Designing a minibinder against a DUF1376 domain-containing protein

The target is a DUF1376 domain-containing protein from Chromatiaceae, or possibly one domain of that protein. Its binding site combines a largely acidic helical surface with neighbouring loops.

Target sequence: MAKPRNFFYFRVIPGDMELRTKGVSRDAELILHRLMRVYFTRDREIPATPAKIANLVGFTEGEVHDAWEDLAELIDIGGSEVRIPWFDAEVEEAQRRSQQGQHAAKRRWEGRP

The binder has 71 residues and meets this site with two helices.

Starting sequence: MSEESRRRRRELESAVYRILRRIYLYLKEEIKRELGEKLSEEVLEEIDAILFRIMLRLYKAMRAIIREIFQ

Predicted starting complex, target first:
Amino acid sequence: MAKPRNFFYFRVIPGDMELRTKGVSRDAELILHRLMRVYFTRDREIPATPAKIANLVGFTEGEVHDAWEDLAELIDIGGSEVRIPWFDAEVEEAQRRSQQGQHAAKRRWEGRP
Amino acid sequence: MSEESRRRRRELESAVYRILRRIYLYLKEEIKRELGEKLSEEVLEEIDAILFRIMLRLYKAMRAIIREIFQ
């Protein structure tokens, strides 16, 4: 049986991530990684509310507040929703891969004689 | 800039963040105490988000000034 292709993934370049997270606390780094996963799977629909962020990443509000000193340069909450601008290109590429894969599979199925 | 200068800059930035966080927490609790019975939990959460954003904007502004001074 052919293994189904998984188009819902994002890539991490280890060197870039090391540079971005240089000097951040252990909690901040874990919050960032958990938030990136939620950001990706919810198509970037995360309210920029401290209580909701804390619940989504499994930390207390106090821990989120403490960590945000380090996260202020990495995550943008200046609007109503969380934004991770340096990650958006990868999210958008993943959407394109998924749409192209779904479209190709649908065309192949419909084109069957 | 020396490593000692960079360390002192970061210590100052962190002190500023801690002060602003205390102010943010105070305002959040004062608003909840004064208006908590009049406003829904959803509105209180929106006010919290606004206060947190204001705190971060002030932090970034003060941090920019600190970095200019230490440059």

All structures and binding effects here are computed estimates that still need experimental confirmation. Each variant is built on, and compared with, the parent sequence, meaning the best design so far. Edits always refer to binder residues.

1. The predicted outcome of Arg53Ala is no real change in binding. From helix 2, the arginine lies against target Ile77 and Gly78 and hydrogen-bonds to the backbone of Gly79. Alanine keeps only the Ile77 contact, and binder Arg57 also loses its bond to the target's Gly78 backbone. New packing may compensate, as binder Tyr24, Asp48 and Ala49 meet target Pro50, Thr49 and Ala48, respectively. The edit is not kept.

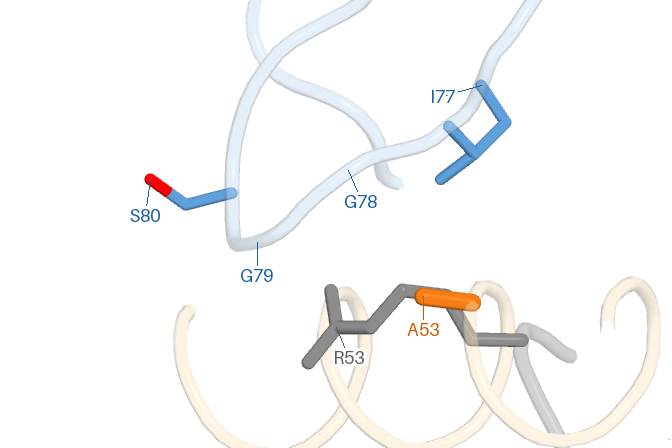
Arg53Ala beside target Ile77, Gly78, Gly79 and Ser80, with the old side chain gray, the new one orange and target residues blue. The close-ups each come from a single predicted structure, whose polar contacts are dashed; the discussion ignores those that don't recur across predictions.

2. As a result of Arg10Lys/Ser14Thr/Ile50Arg/Arg53Ala, predicted affinity increases. On helix 1, Arg10 has no steady contact, whereas Lys10 forms salt bridges with target Glu69 and Asp70. Thr14 keeps serine's hydrogen bond to Glu69 and adds a backbone hydrogen bond and packing there. On helix 2, Arg50 only grazes the target's Gly78 to Ser80 loop, while Ala53 rests against Ile77 and Gly78. The fuller engagement of the acidic helix plausibly explains the gain, but no single edit can be credited. This variant becomes the parent sequence.

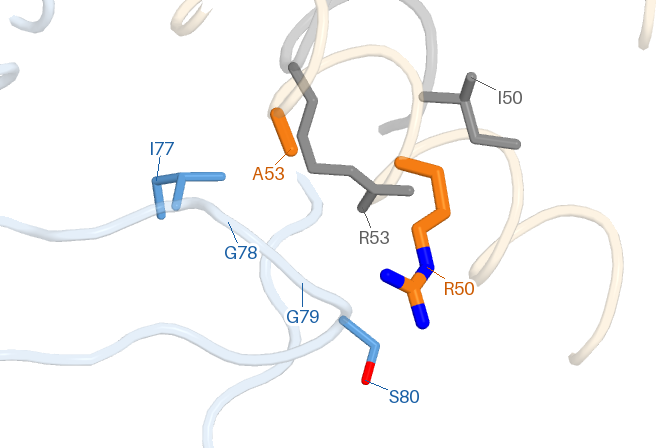
Arg53Ala and Ile50Arg beside target Ile77, Gly78, Gly79 and Ser80.

3. With Glu45Met/Phe52Met/Lys60Tyr/Arg63Ala in place, predicted binding falls sharply. In the parent sequence, Glu45 and Arg63 form salt bridges with target Lys52 and Glu73, and Lys60 bonds to the backbone of target Ala72. Binder Phe52 sits among target Pro50, His65, Trp68 and Ile77. Charges and an aromatic ring disappear together, and the variant cannot be placed reliably on the target, so its new contacts are unknown. It is discarded.

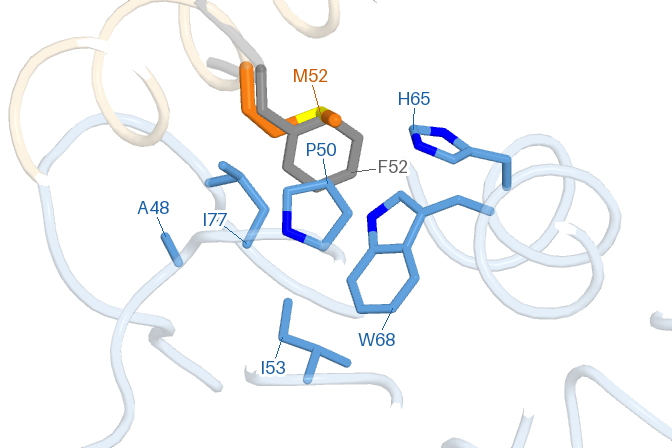
Phe52Met, overlaid on the earlier design's pose, near target Pro50, His65, Trp68 and Ile77.

4. The thing to know about Tyr17His is that it greatly weakens the predicted interaction. Tyr17, on helix 1, lies against target His65, Trp68 and Glu69 and hydrogen-bonds to the backbone at His65 and Glu69. Histidine is shorter and offers less ring surface, so it probably cannot do both jobs. No dependable binding position emerges, and tyrosine stays.

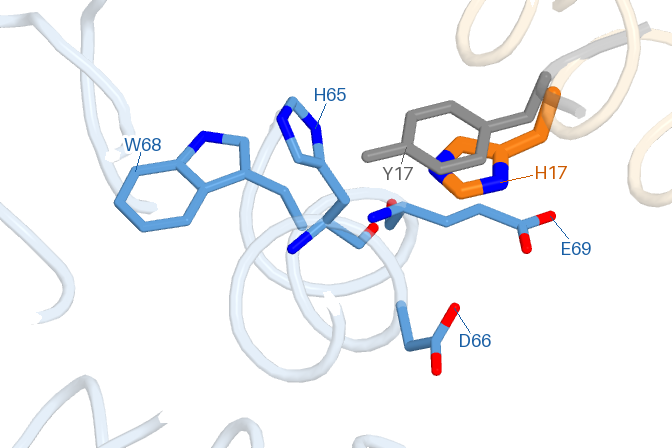
Tyr17His, overlaid on the earlier design's pose, near target His65, Asp66, Trp68 and Glu69.

5. Arg21His, compared with the parent sequence, produces much looser predicted binding. Arg21, a helical turn beyond Tyr17, rests on target His65 and forms a salt bridge with Asp66. Histidine has less reach and is mostly uncharged at neutral pH, which likely costs that bridge. The modelled complex becomes uncertain, and the edit is dropped.

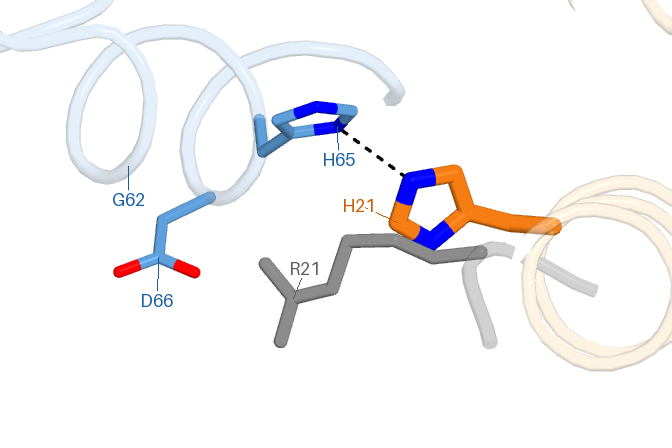
Arg21His beside target Gly62, His65 and Asp66.

6. From what the model says, Glu45Ala/Glu46Gln/Ala49Pro/Lys60Ala likely diminishes binding severely. The alanines remove the side chains that bond to target Lys52 and Ala72, while Glu46 has only a glancing contact with target Ser80 to lose. Binder Ala49 nestles against target Ala48 and Ser80, and proline there may distort helix 2. With no trustworthy structure, these causes cannot be separated. The parent sequence stands.

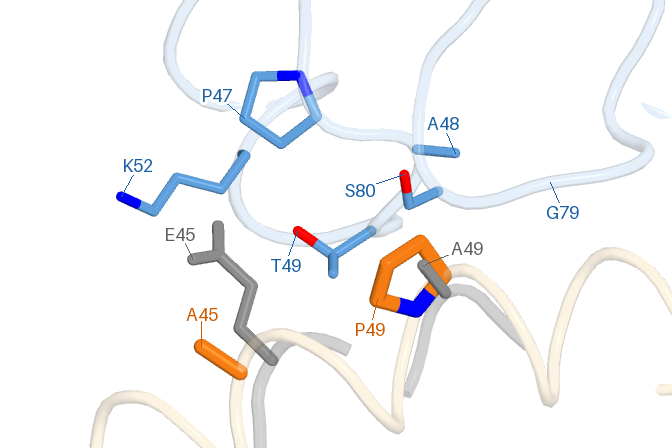
Ala49Pro and Glu45Ala, overlaid on the earlier design's pose, near target Ala48, Thr49, Lys52 and Ser80.

7. The predicted outcome of Arg21His/Leu25Trp/Glu46Gln/Arg63Glu is a large loss of binding. Arg21His is already damaging alone, and Arg63Glu swaps a salt bridge for a charge that should repel target Glu73. Leu25 and Glu46 merely brush target His65 and Ser80, and their replacements bring no evident rescue. The binder's position is unresolved, and nothing is carried forward.

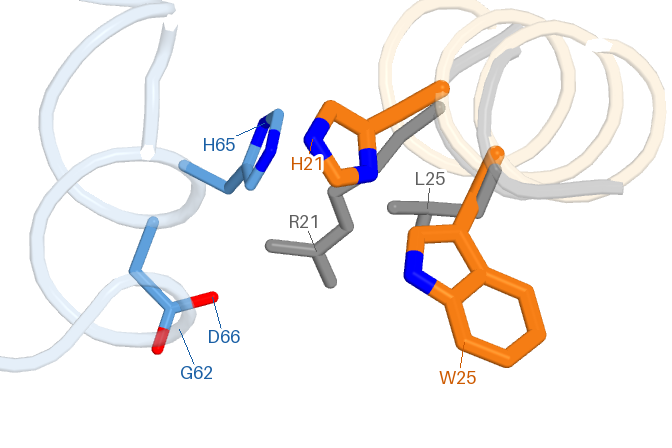
Arg21His and Leu25Trp, overlaid on the earlier design's pose, near target Gly62, His65 and Asp66.

8. As a result of Arg63Phe, predicted affinity decreases steeply. Arg63, on helix 2, both lies against target Glu73 and pairs with its charge. Phenylalanine offers bulk but cannot form a salt bridge, a likely reason that no convincing complex results. Arginine is retained.

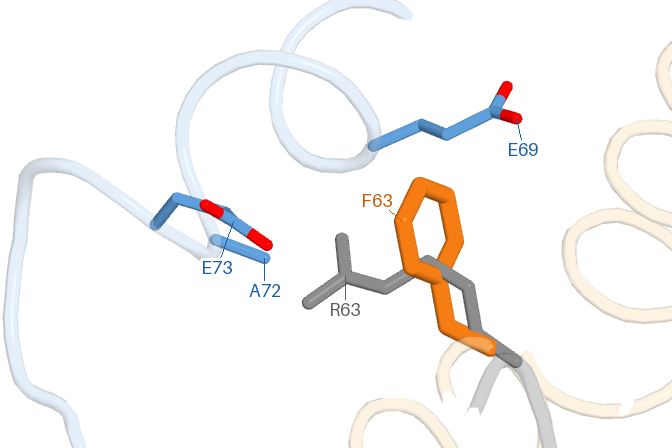
Arg63Phe, overlaid on the earlier design's pose, near target Glu69, Ala72 and Glu73.

9. With Tyr24Lys/Ala49Leu/Leu56Ile/Arg67Leu in place, predicted binding falls a long way. In the parent sequence, Tyr24 covers target Pro50 and His65, Leu56 fits against Trp68 and Ile77, and Arg67 pairs with Glu73. The edits remove that ring and that charge, reshape position 56, and may crowd target Ala48 and Ser80 with a leucine at binder position 49. Any of these could explain why the variant finds no clear placement, and it is set aside.

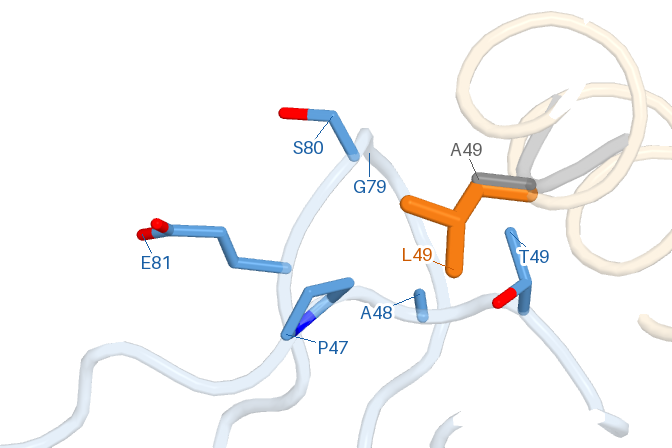
Ala49Leu, overlaid on the earlier design's pose, near target Ala48, Thr49, Gly79 and Ser80.

10. The thing to know about Arg63Met is that it weakens the predicted interaction drastically. Methionine is long and flexible like arginine, yet the binding arrangement is no longer well defined. Together with the phenylalanine result, this suggests that target Glu73 needs a positive partner here and that nonpolar packing is no substitute. The edit is not adopted.

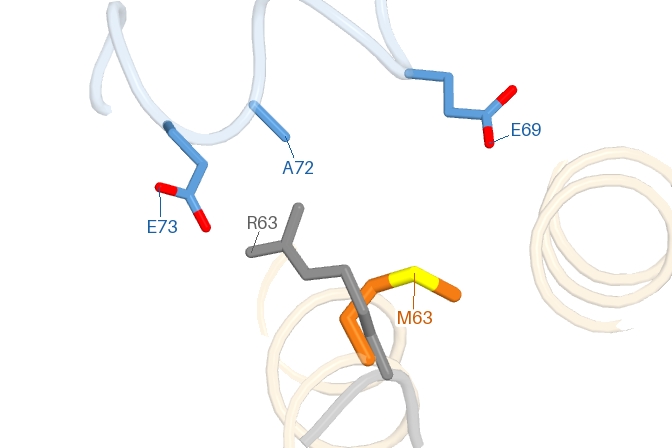
Arg63Met, overlaid on the earlier design's pose, near target Glu69, Ala72 and Glu73.

11. Tyr17Lys/Leu25Ile/Ala49Gly/Phe52Gln, compared with the parent sequence, produces far looser predicted binding. Both aromatic rings that meet target His65 and Trp68 give way to flexible polar side chains. Glycine at binder position 49 also removes the methyl group near target Ala48 and may loosen the helix, while Leu25 is only peripheral. The lost rings are plausible culprits, though there is no reliable complex to inspect. The variant is discarded.

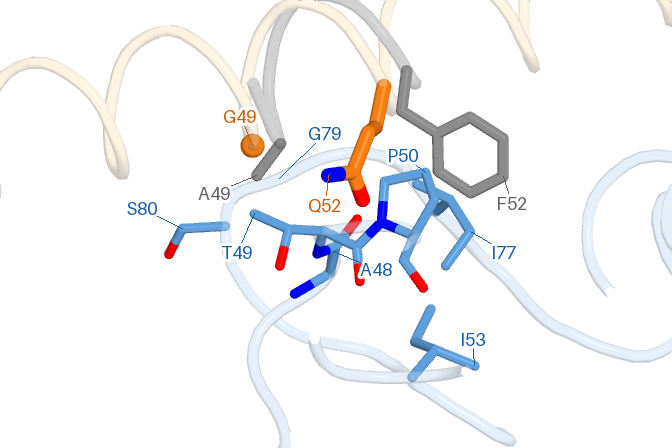
Phe52Gln and Ala49Gly, overlaid on the earlier design's pose, near target Ala48, Thr49, Pro50 and Ile77.

12. From what the model says, Lys28Gln/Arg50Phe/Tyr59Phe/Arg63Tyr likely diminishes binding heavily. Lys28 and Arg63 lose the charges that pair with target Glu61 and Glu73. Position 59, which lies against target Glu69 and Ala72, loses a hydroxyl, and binder Arg50 has little contact to give up. Given the other results at position 63, its lost charge could be enough to leave the docking so uncertain. The parent sequence is unchanged.

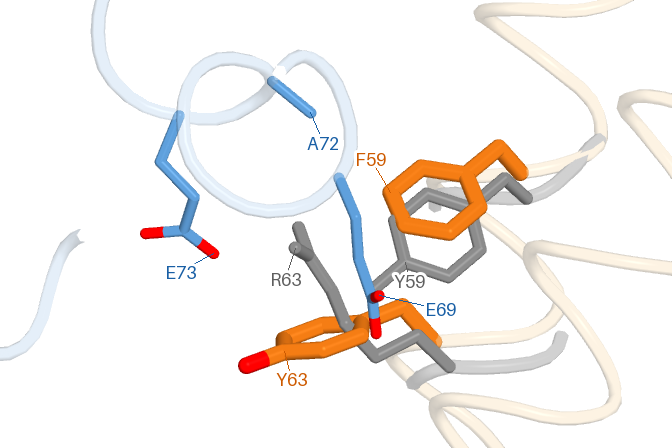
Arg63Tyr and Tyr59Phe, overlaid on the earlier design's pose, near target Glu69, Ala72 and Glu73.

13. The predicted outcome of Lys28Asn is a major loss of binding. Lys28, on helix 1, forms a salt bridge with target Glu61, which asparagine is too short and neutral to reproduce. Binder Asp48 also lies near Glu61, so the lysine may additionally offset repulsion between the two acids. The model cannot settle on a position for this variant, and lysine stays.

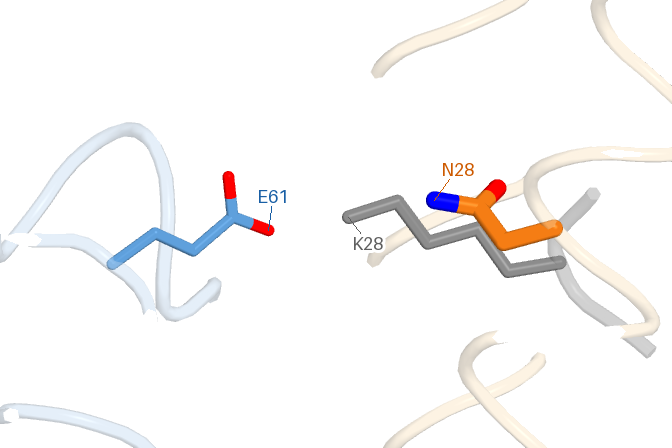
Lys28Asn beside target Glu61.

14. As a result of Glu45Asp, predicted affinity increases. Glu45, on helix 2, lies against target Lys52 and forms a salt bridge with it. Aspartate preserves both interactions and adds packing and a backbone hydrogen bond with target Thr49. Being one methylene shorter seems to allow a closer fit without sacrificing the charge. This variant becomes the parent sequence.

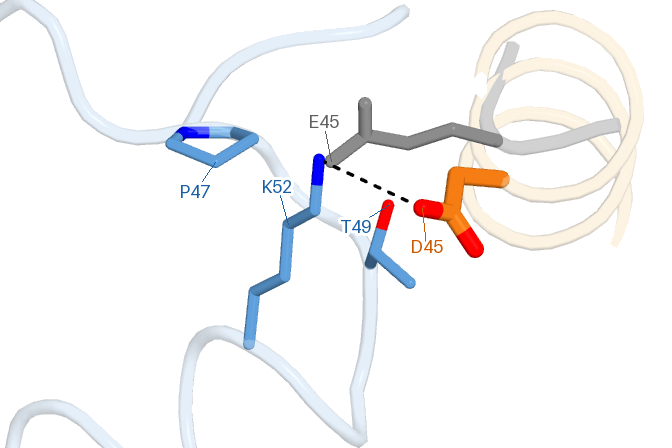
Glu45Asp beside target Pro47, Thr49 and Lys52.

15. With Glu13Gln/Tyr24Asn/Ala53Leu/Arg63Gln in place, predicted binding falls markedly. Glu13 only skims target Glu69, but Tyr24 rests on His65 and Ala53 on Ile77 and Gly78. Size alone is a doubtful objection to Leu53, since the starting design accommodates arginine there. Losing the Tyr24 ring or the Arg63 bridge to target Glu73 more readily explains the ill-defined complex, though neither is isolated here. None of the edits is kept.

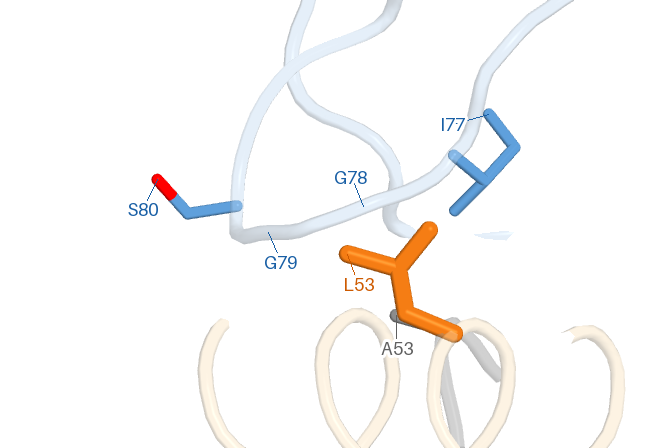
Ala53Leu, overlaid on the earlier design's pose, near target Ile77, Gly78, Gly79 and Ser80.

16. The thing to know about Phe52Tyr is that it strongly weakens the predicted interaction. The edit adds only a hydroxyl to the ring that sits among target Pro50, His65, Trp68 and Ile77. That largely nonpolar pocket may lack room or a hydrogen-bonding partner for it, although the model yields no firm structure to check. Phenylalanine is retained.

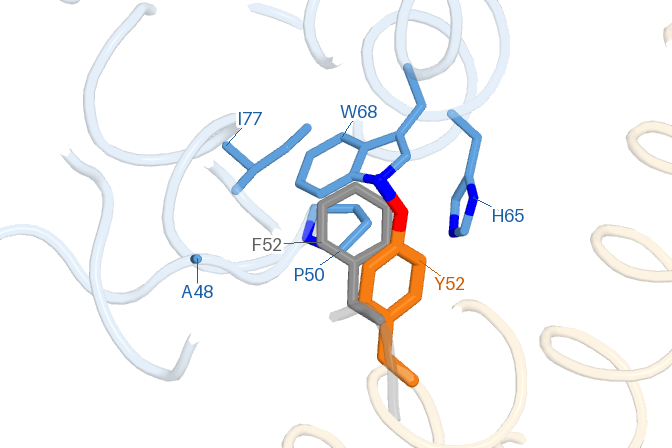
Phe52Tyr beside target Ala48, Pro50, His65, Trp68 and Ile77.

17. Tyr17Arg/Leu25Asn/Asp48Phe/Phe52Leu, compared with the parent sequence, produces much looser predicted binding. Replacing Asp48, which touches target Thr49, should relieve repulsion from Glu61, and Leu25 hardly meets target His65. However, the rings at binder positions 17 and 52 again vanish from around target Trp68, which may mask any benefit. No credible arrangement is found, and the variant is dropped.

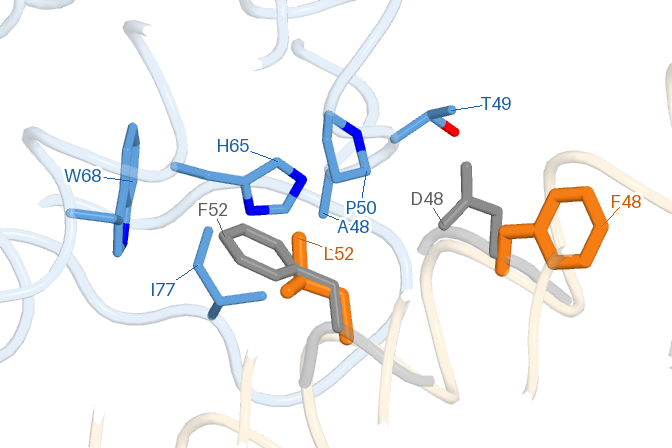
Phe52Leu and Asp48Phe, overlaid on the earlier design's pose, near target Thr49, Pro50, His65, Trp68 and Ile77.

The best design overall is variant 14, which carries Arg10Lys/Ser14Thr/Glu45Asp/Ile50Arg/Arg53Ala. It is predicted to bind better than the starting design, and its interface is modelled with confidence.

Final sequence: MSEESRRRRKELETAVYRILRRIYLYLKEEIKRELGEKLSEEVLDEIDARLFAIMLRLYKAMRAIIREIFQ

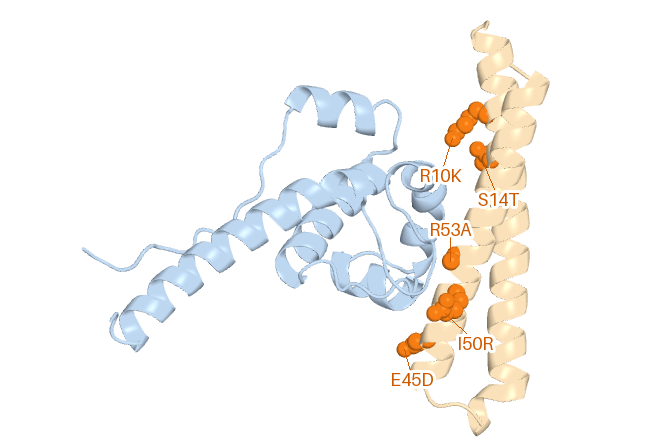
The whole final complex, with the target pale blue, the binder pale orange and side chains that differ from the start as orange spheres.

Against this target, the predictions favor an aromatic centre surrounded by matched charges. Binder position 17 suits tyrosine, which packs on target Trp68 while bonding to nearby backbone. Position 52 suits phenylalanine, next to Leu56 on target Trp68 and Ile77. Around them, long positive side chains at binder positions 21, 28 and 63 pair with target Asp66, Glu61 and Glu73, and a short acid at position 45 engages target Thr49 and Lys52. Binder Lys10 and Thr14 are favored near target Glu69, though only as part of a group of edits, and position 53 tolerates alanine. The predictions argue against shortening or neutralizing the side chains at 21, 28 and 63, replacing Tyr17 with histidine, or adding even a hydroxyl to Phe52.